# Antibody substitutions against a bacterial EthD family reductase

The target was a bacterial EthD family reductase, with the sequence: MASLSVVYPRSPGATFDYDYYRTKHMPLVGQRWGDAGLTGGEALLGKFGPDGSQAPYFAIGIIHFDTSDSLRAALDGEHASEVIGDIRNFTDVQPIIQINERFVPEI

The starting antibody Fv, numbered sequentially along each chain, was: VH: QVQLVESGAEVKKPGSSVKVSCKASGGSGKLVSYSWVRQAPGRGLEWMGRFKPETGATNYAQNFPGRVTITADKSTSTVYMELRSLTSDDTAVYYCARSRPYEGFDVWGQGTMVTVSS VL: AIRMTQSPSTLSASVGDRVTITCRASQTFFNSLAWYQQKPGKAPKLLIYDAKTLQSGVPSRFSGSGSGTEFTLTISSLQPDDFATYYCQQEDKDGIITFGQGTRLEIK

A model of the two together, with the target as the first chain:
């Protein structure tokens, strides 16, 4: 089980369009990578720190794949340019992108 | 159709300042920024800084510390670049350019020649 | 800031030749590289952005490739209109933009 994390750091003067991200970008991810072993996804939209301070990230997108191979194939596949290229439609932030092993504890 | 029209050529003395204007026409959009890029005669391109109309934010190249100010006038759709404490090394063509995030500079002004001589 | 190195600095070629210009960044994370063409007395013209996306109205003989730290601009069959200076450009994580030093493409 593997996950792609896409982190959008907040910086002074940066723009992030939450409505586009929620209603356009995340659906595009599902439409383009849905047949590539995609098992789910979520977005964590930054609100504030536990002390009420400004959230350091606009958003954290998390995209789940059944295997590391299917995640890699999606990133190297024909749709990757369109999915990643869509980022410029909702933000001027350069995201931090990381491939992760997924661990789901019993709690 | 987006167009960028810059102010006319300038001749300045060392130690003075210059303010170049860039009037944008034909379009606006989300996440648009305007940059100033200069080119000394026979030399390459040098980015100076950026202005984001949506937020009013600026970002400057580090090799012009305290010397460059980029401002704008929304009512006239005009972006300004002021360069202070001029030296002969500042003799260059000054371009304004527009971009969206990650899309490079797709529209350029015609360039403004600034000559600094004593 | 990203340090950009283009090679070669000058390239002589004939009409019909296939030419390749290389741009090497000292640091890159997100492929935000662009290529420009500039003729004397004119503003630069955007050819390619996002490393390989052809700008509208640019002839298909131009192509871009590469990722990470190495990028190439290729002209598959050189035309008379293609003799110019070419620049690469990248943006770092702090929003600082850097141009390569340029490659002058001359008629042989």
């Amino acid at each position: 089980m593997a996950s792609l994390s896409v982190v959008y750091p907040r910086s002074p003067g940066a723009t992030f369009d939450y409505d586009y991200y929620r209603t356009k970008h995340m659906p595009l991810v599902g439409q383009r990578w849905g047949d590539a072993g995609l098992t789910g996804g979520e977005a964590l939209l930054g609100k504030f720190g536990p002390d009420g301070s400004q959230a350091p990230y606009f958003a954290i997108g998390i995209i789940h794949f059944d295997t590391s191979d299917s995640l890699r194939a999606a990133l190297d596949g024909e749709h990757a340019s369109e999915v990643i290229g869509d980022i410029r439609n909702f933000t001027d932030v350069q995201p931090i992108i990381q491939i992760n092993e997924r661990f789901v504890p019993e709690i | 159709q987006v167009q960028l029209v810059e102010s006319g050529a300038e001749v300045k003395k060392p130690g003075s300042s210059v303010k170049v204007s860039c009037k944008a026409s034909g379009g606006s959009g989300k996440l648009v920024s305007y940059s100033w890029v200069r080119q000394a005669p026979g030399r390459g391109l040098e980015w100076m800084g950026r202005f984001k109309p949506e937020t009013g934010a600026t970002n400057y190249a580090q090799n012009f510390p305290g010397r460059v100010t980029i401002t704008a006038d929304k009512s006239t759709s005009t972006v300004y670049m002021e360069l202070r404490s001029l030296t002969s090394d500042d003799t260059a063509v000054y371009y304004c350019a527009r971009s969206r995030p990650y899309e490079g500079f797709d529209v350029w002004g015609q360039g403004t020649m600034v000559t600094v001589s004593s | 800031a990203i340090r950009m190195t283009q090679s070669p600095s000058t390239l002589s070629a004939s009409v019909g030749d296939r030419v390749t210009i290389t741009c090497r960044a000292s640091q890159t994370f997100f492929n935000s590289l662009a290529w420009y063409q500039q003729k004397p007395g004119k503003a630069p013209k955007l050819l390619i952005y996002d490393a390989k996306t052809l700008q509208s109205g640019v002839p298909s003989r131009f192509s871009g490739s590469g990722s990470g730290t190495e990028f190439t601009l290729t002209i598959s069959s050189l035309q008379p209109d293609d003799f110019a200076t070419y620049y690469c450009q990248q943006e770092d994580k702090d929003g600082i933009i850097t141009f390569g030093q340029g490659t002058r493409l001359e008629i042989k």

All structures and binding effects described here were predicted by computer, and none was measured experimentally.

## Design 1

Light-chain Asp50 and Asp92 were both changed to Tyr. Computed binding went down sharply from that of the starting antibody, which remained the incumbent. Light-chain Asp50, in CDR-L2, had formed a salt bridge with target Arg88, while light-chain Asp92, in CDR-L3, only grazed target Gln94. The variant could not be placed reliably, but losing the charge partner of that arginine was a plausible cause.

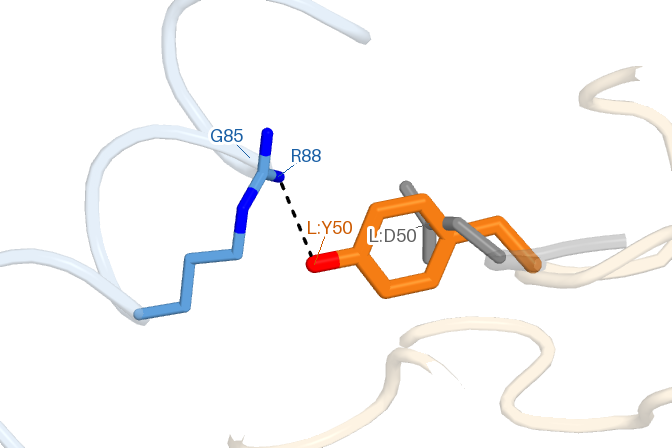
Light-chain Asp50 to Tyr beside target Gly85 and Arg88, with the old side chain gray, the new one orange and target residues blue. The close-ups each come from a single predicted structure, whose polar contacts are dashed; the text follows the consensus of the predictions, so the two can differ.

## Design 2

Heavy-chain Ala57 to Thr was paired with light-chain Phe30 to Leu. Predicted affinity fell steeply. The alanine, in CDR-H2, had rested against target Gly13, and the phenylalanine, in CDR-L1, against target Ile84 and Ile97. No dependable structure emerged; threonine may have crowded the target loop, or leucine may have covered the isoleucines less well.

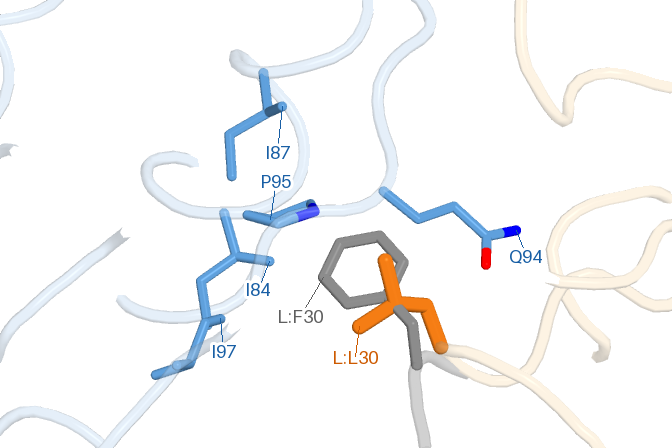
Light-chain Phe30 to Leu near target Ile84, Ile87 and Ile97.

## Design 3

In CDR-H3, heavy-chain Tyr102 became Trp and Glu103 became Asp. The modelled interaction got stronger, making this the incumbent. Tyrosine had packed against target Arg88 and Gln94 and hydrogen-bonded to the backbone of Val93 and Gln94. Tryptophan gave up those bonds but extended the packing to target Ile87, Asp92 and Val93. The shorter aspartate kept the salt bridge to Arg88 without packing against it. Broader aromatic coverage probably helped, although the substitutions were not separated.

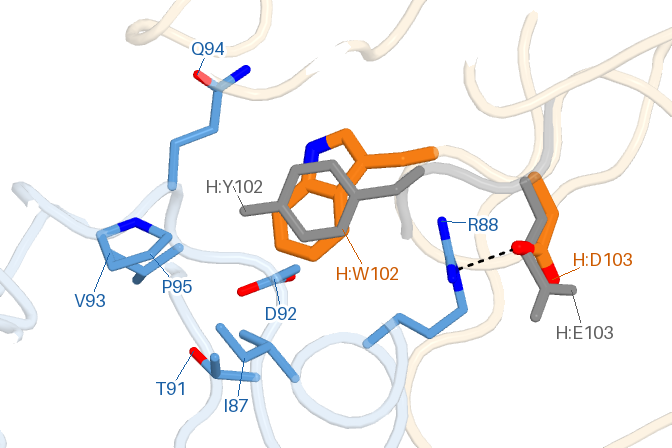
Heavy-chain Tyr102 to Trp and Glu103 to Asp, with target Ile87, Arg88 and Asp92 through Pro95.

## Design 4

Heavy-chain Trp102 to Phe came with light-chain Lys93 to Ser, and computed binding went down. The smaller ring kept most of tryptophan's packing but missed target Ile87. Light-chain position 93 barely reached target Gln94 with either side chain, while light-chain Phe30 lost contact with target Gln94 and Pro95. Reduced packing was the likely cost.

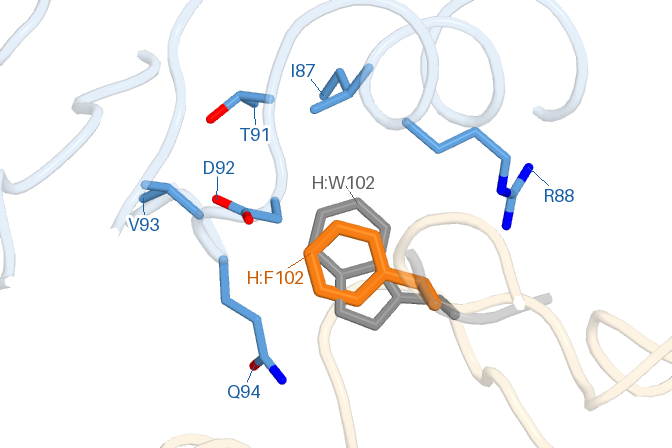
Heavy-chain Trp102 to Phe among target Ile87, Arg88, Asp92 and Gln94.

## Design 5

The sole substitution was heavy-chain Arg100 to Asn. Predicted affinity fell far below the incumbent's. This CDR-H3 arginine had hydrogen-bonded to target Asn89. Asparagine is shorter and uncharged, but without a trustworthy model it was unclear whether that bond or some role in shaping the loop mattered.

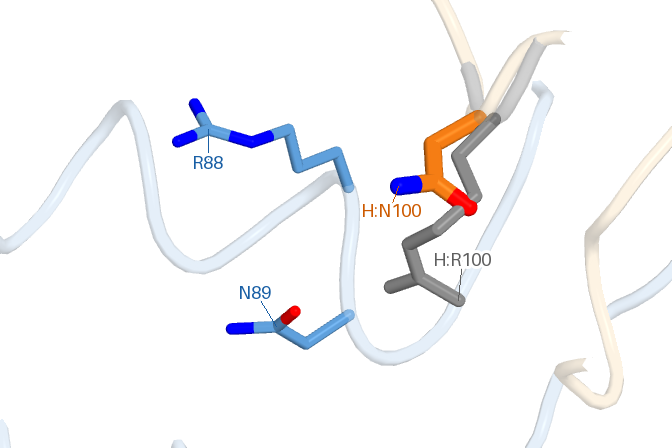
Heavy-chain Arg100 to Asn beside target Arg88 and Asn89.

## Design 6

Changing heavy-chain Thr55 to Ile made the modelled interaction much weaker. The CDR-H2 threonine had hydrogen-bonded to the backbone of target Gly13. Isoleucine is also branched, but is larger and lacks a hydroxyl. The variant's position was uncertain, so a need for a small polar side chain remained an inference.

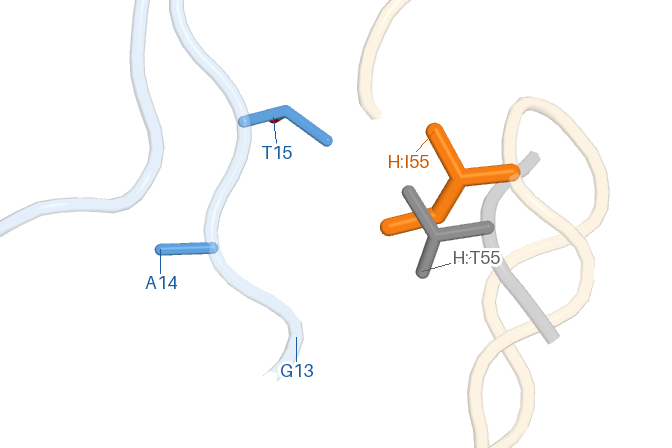
Heavy-chain Thr55 to Ile near target Gly13, Ala14 and Thr15.

## Design 7

With heavy-chain Leu31 changed to Phe, predicted affinity fell. The CDR-H1 leucine had nestled against target Thr15 and the stretch from Asn89 to Asp92. Phenylalanine no longer touched Asn89. Heavy-chain Lys52 also lost its hydrogen bond to the target Gly13 backbone, and light-chain Phe29 left target Ile97, suggesting that the rigid ring shifted the fit.

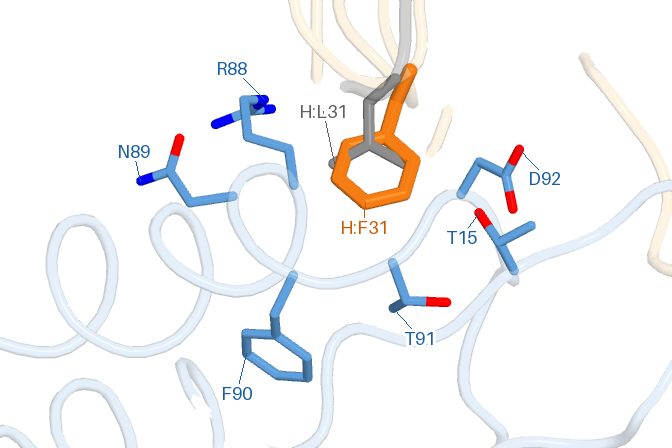
Heavy-chain Leu31 to Phe against target Thr15 and Asn89 through Asp92.

## Design 8

Heavy-chain Asp103 became Tyr and Asp106 became Glu. Computed binding went up, and this design took over as incumbent. Position 103 exchanged its salt bridge with target Arg88 for packing, plausibly because an aromatic face suits arginine's flat, charged end. Position 106, also in CDR-H3, made no lasting target contact in either form.

Heavy-chain Glu54 gained a hydrogen bond to target Thr15, while light-chain Phe30 lost its packing on target Gln94 and Pro95. Heavy-chain Arg100 lost its bond to target Asn89, which was therefore apparently dispensable. Neither substitution could be credited alone.

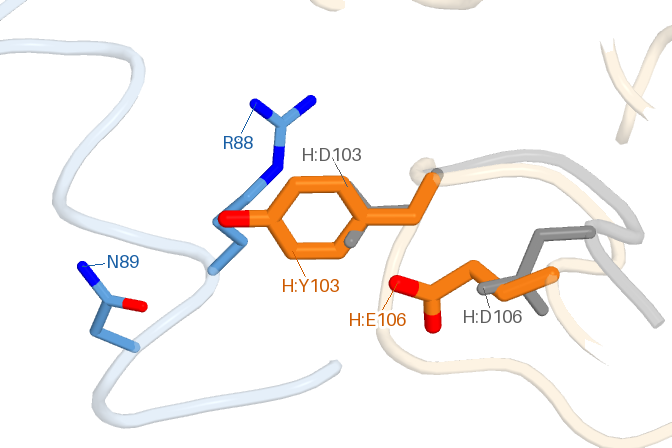
Heavy-chain Asp103 to Tyr and Asp106 to Glu, with target Arg88 and Asn89.

## Design 9

Heavy-chain Trp102 to Phe was combined with heavy-chain Tyr103 to Gln. The modelled interaction got weaker. Phenylalanine lacked tryptophan's packing on target Ile87 and Val93 and its backbone hydrogen bond to target Arg88, though glutamine still lay against that arginine. Heavy-chain Lys52 and Glu54 lost their bonds to target Thr15. Light-chain Phe30 regained target Gln94 and Pro95, apparently without making up the difference.

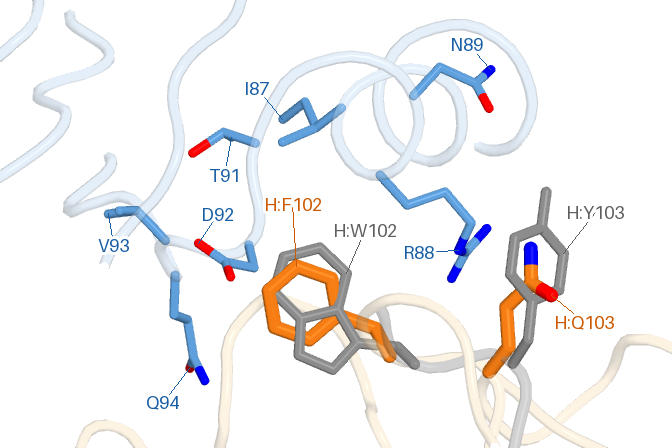
Heavy-chain Trp102 to Phe and Tyr103 to Gln around target Ile87, Arg88 and Val93.

## Design 10

Heavy-chain Leu31 became Glu and Pro101 became Tyr. Predicted affinity fell a long way. The CDR-H3 proline had packed against target Arg88 and Asp92 and hydrogen-bonded to Arg88 through its backbone. No credible complex resulted. Glutamate may have been unwelcome in leucine's place beside target Phe90 and Asp92, or tyrosine may have distorted the loop.

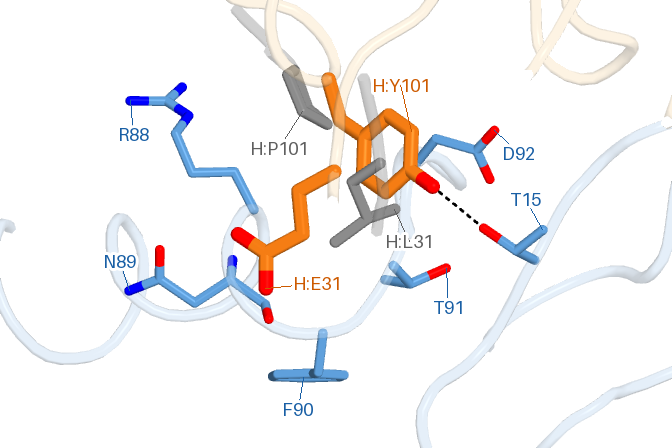
Heavy-chain Leu31 to Glu and Pro101 to Tyr near target Thr15, Arg88, Phe90 and Asp92.

## Design 11

After heavy-chain Lys30 to His and Lys52 to Tyr, computed binding went down heavily. Lys30, in CDR-H1, had formed a salt bridge with target Asp17. Lys52, in CDR-H2, had formed one with target Asp92 and hydrogen-bonded to Thr15 and the Gly13 backbone. The new arrangement was unresolved, but neither replacement offered a dependable positive charge for those aspartates.

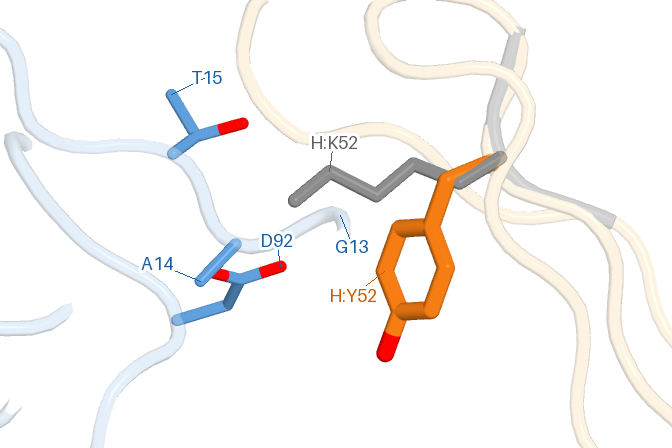
Heavy-chain Lys52 to Tyr, laid onto the earlier design's pose, with target Gly13, Thr15 and Asp92.

## Design 12

Light-chain Asp50 to Trp accompanied light-chain Glu91 to Asn. The modelled interaction became far weaker. Glu91, in CDR-L3, had only brushed target Gln94, whereas Asp50 had paired with target Arg88. As in design 1, an aromatic replacement for that acid came with an unreliable structure, pointing to the salt bridge without isolating it.

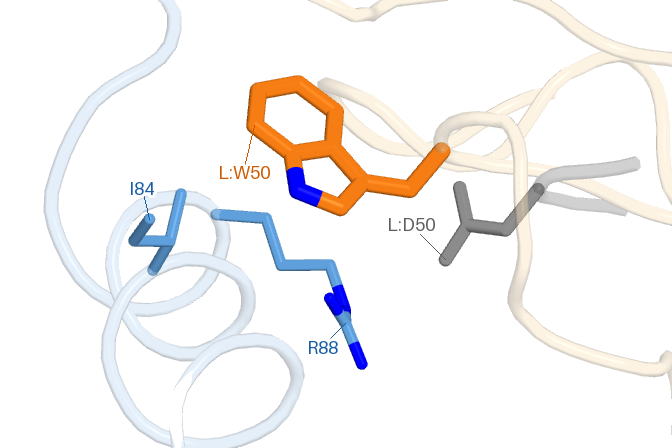
Light-chain Asp50 to Trp near target Ile84 and Arg88.

## Design 13

Heavy-chain Leu31 to Asp and Pro101 to Lys sent computed binding down sharply. No convincing placement was found. Aspartate put a negative charge where leucine had packed beside target Asp92, and lysine put a flexible, positive side chain where proline had met target Arg88. Repulsion or lost packing at either site could have been responsible.

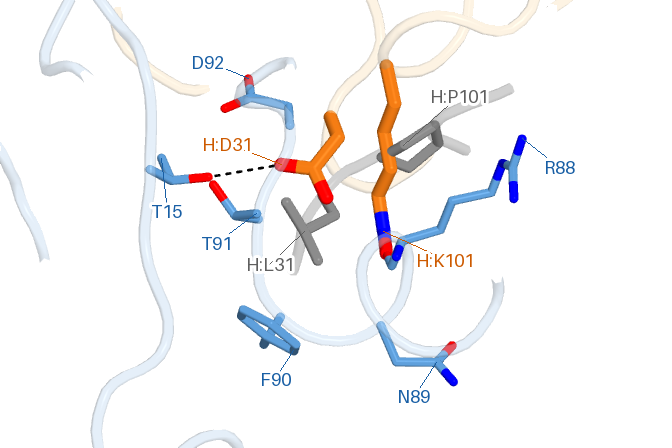
Heavy-chain Leu31 to Asp and Pro101 to Lys near target Arg88, Phe90 and Asp92.

## Design 14

Light-chain Gly95 was changed to Tyr. Predicted affinity rose, and the design became the incumbent. The CDR-L3 glycine had made no persistent target contact. Tyrosine packed against target Asp92 and hydrogen-bonded to its backbone and to target Ser11, so a ring with a polar tip seemed well suited to this unused space. Light-chain Glu91 gained a backbone hydrogen bond to target Gln94, and light-chain Phe30 replaced its neighbor Phe29 against target Gln94 and Pro95.

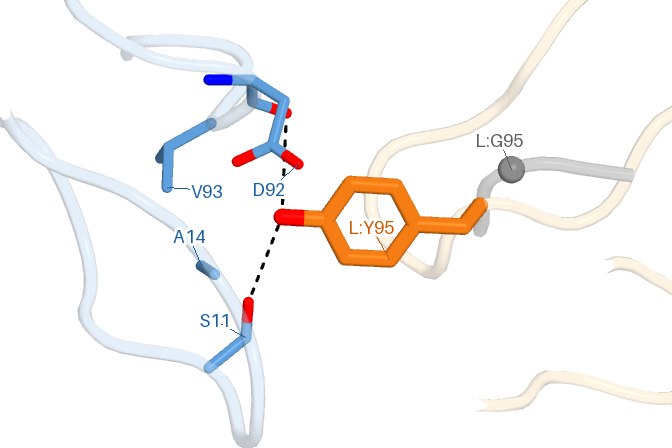
Light-chain Gly95 to Tyr with target Ser11, Ala14, Asp92 and Val93.

## Design 15

Heavy-chain Trp102 to Phe was made on its own, and computed binding went down. Packing on target Ile87 and Val93 disappeared, as did the backbone hydrogen bond to target Arg88, although heavy-chain Pro101 picked up target Thr91. This isolated the substitution shared by designs 4 and 9 and supported the value of tryptophan's larger surface.

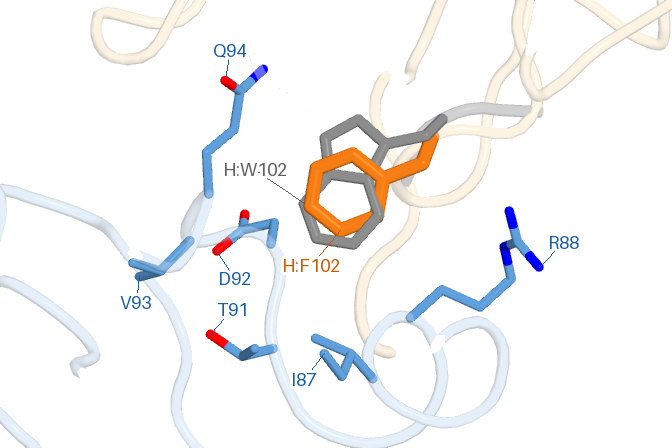
Heavy-chain Trp102 to Phe beside target Ile87, Arg88, Thr91 and Val93.

## Design 16

Heavy-chain Arg50 became Leu and light-chain Phe30 became Tyr. The modelled interaction got much weaker. The CDR-H2 arginine had just reached target Asp92, and leucine made no stable contact. Tyrosine kept target Gln94 but lost Ile84 and Pro95, perhaps because its hydroxyl suited that nonpolar surface poorly. Heavy-chain Lys52 also lost its hydrogen bonds to target Gly13 and Thr15, and light-chain Glu91 its bond to Gln94. Either substitution might have caused this wider disturbance.

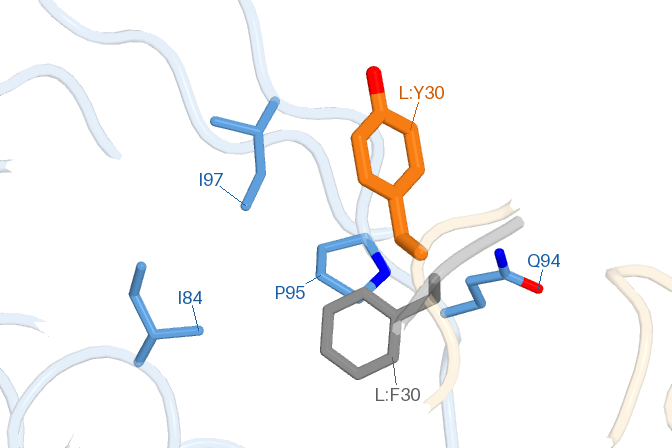
Light-chain Phe30 to Tyr near target Ile84, Gln94, Pro95 and Ile97.

## Design 17

Heavy-chain Pro101 to Ile was joined by light-chain Tyr95 to Glu. Predicted affinity fell markedly. Both original residues had packed against target Asp92, and the tyrosine had also bonded to its backbone and to target Ser11. The complex could not be modelled with confidence; glutamate may have repelled the aspartate, or the loop may have needed proline's rigidity.

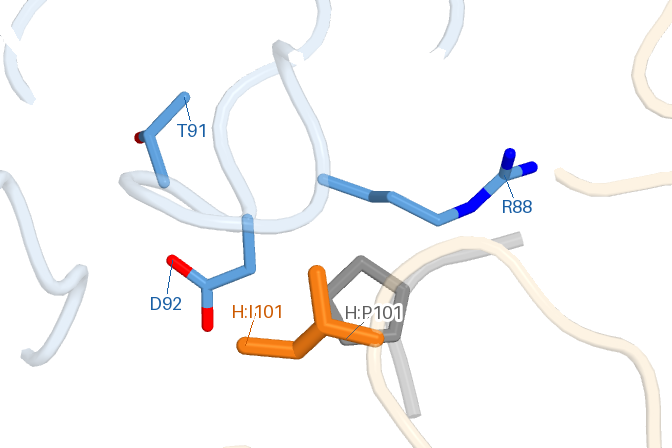
Heavy-chain Pro101 to Ile, laid onto the earlier design's pose, with target Arg88, Thr91 and Asp92.

## Design 18

Light-chain Asp92 to Arg left computed binding essentially unchanged, and the incumbent stayed. Both residues hydrogen-bonded to target Gln94 through their own backbone, which probably explained why reversing the charge was tolerated. Light-chain Phe29 gained packing on target Ile84, Gln94 and Pro95, while light-chain Phe30 lost the latter two and Glu91 lost its bond to Gln94.

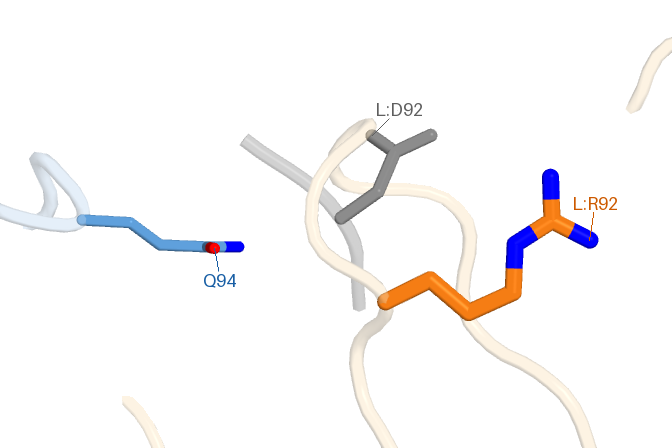
Light-chain Asp92 to Arg beside target Gln94.

## The final antibody and what the target favored

Design 14 was the best overall, with a confidently modelled interface and predicted affinity far above the starting antibody's. It carried heavy-chain Tyr102 to Trp, Glu103 to Tyr (by way of Asp) and Asp106 to Glu, plus light-chain Gly95 to Tyr.

Its sequence was: VH: QVQLVESGAEVKKPGSSVKVSCKASGGSGKLVSYSWVRQAPGRGLEWMGRFKPETGATNYAQNFPGRVTITADKSTSTVYMELRSLTSDDTAVYYCARSRPWYGFEVWGQGTMVTVSS VL: AIRMTQSPSTLSASVGDRVTITCRASQTFFNSLAWYQQKPGKAPKLLIYDAKTLQSGVPSRFSGSGSGTEFTLTISSLQPDDFATYYCQQEDKDYIITFGQGTRLEIK

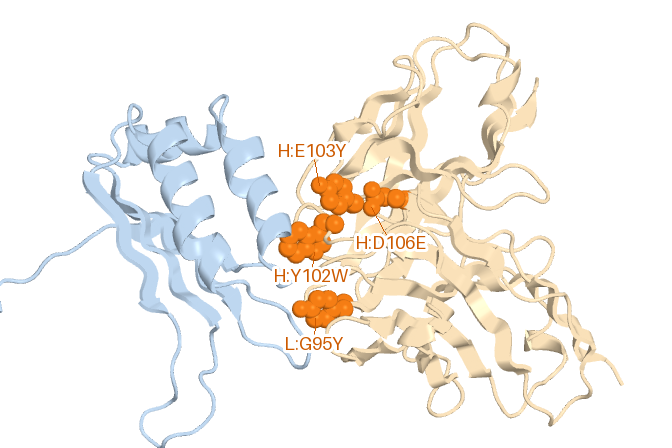
The final complex, with the target pale blue, the antibody pale orange and side chains that differ from the start as orange spheres.

The predictions favored broad aromatic coverage of target residues 87 to 94. Heavy-chain position 102 did better with tryptophan than phenylalanine, and light-chain Tyr95 added packing and hydrogen bonds around target Asp92 and Ser11. Target Arg88 was best served by heavy-chain Pro101, Trp102 and Tyr103 packed around it, with light-chain Asp50 supplying a negative charge.

At the target loop spanning residues 11 to 17, the predictions favored leucine at heavy-chain 31 and small, polar threonine at heavy-chain 55. Heavy-chain Arg100 was also worth keeping, though its contacts did not explain why.

Evidence from paired substitutions, and therefore less certain, supported heavy-chain Lys30 and Lys52 opposite target Asp17 and Asp92, and light-chain Phe30 against target Ile84 and Pro95. It also argued against placing acids beside target Asp92, replacing heavy-chain Pro101, or trading light-chain Asp50 for an aromatic ring.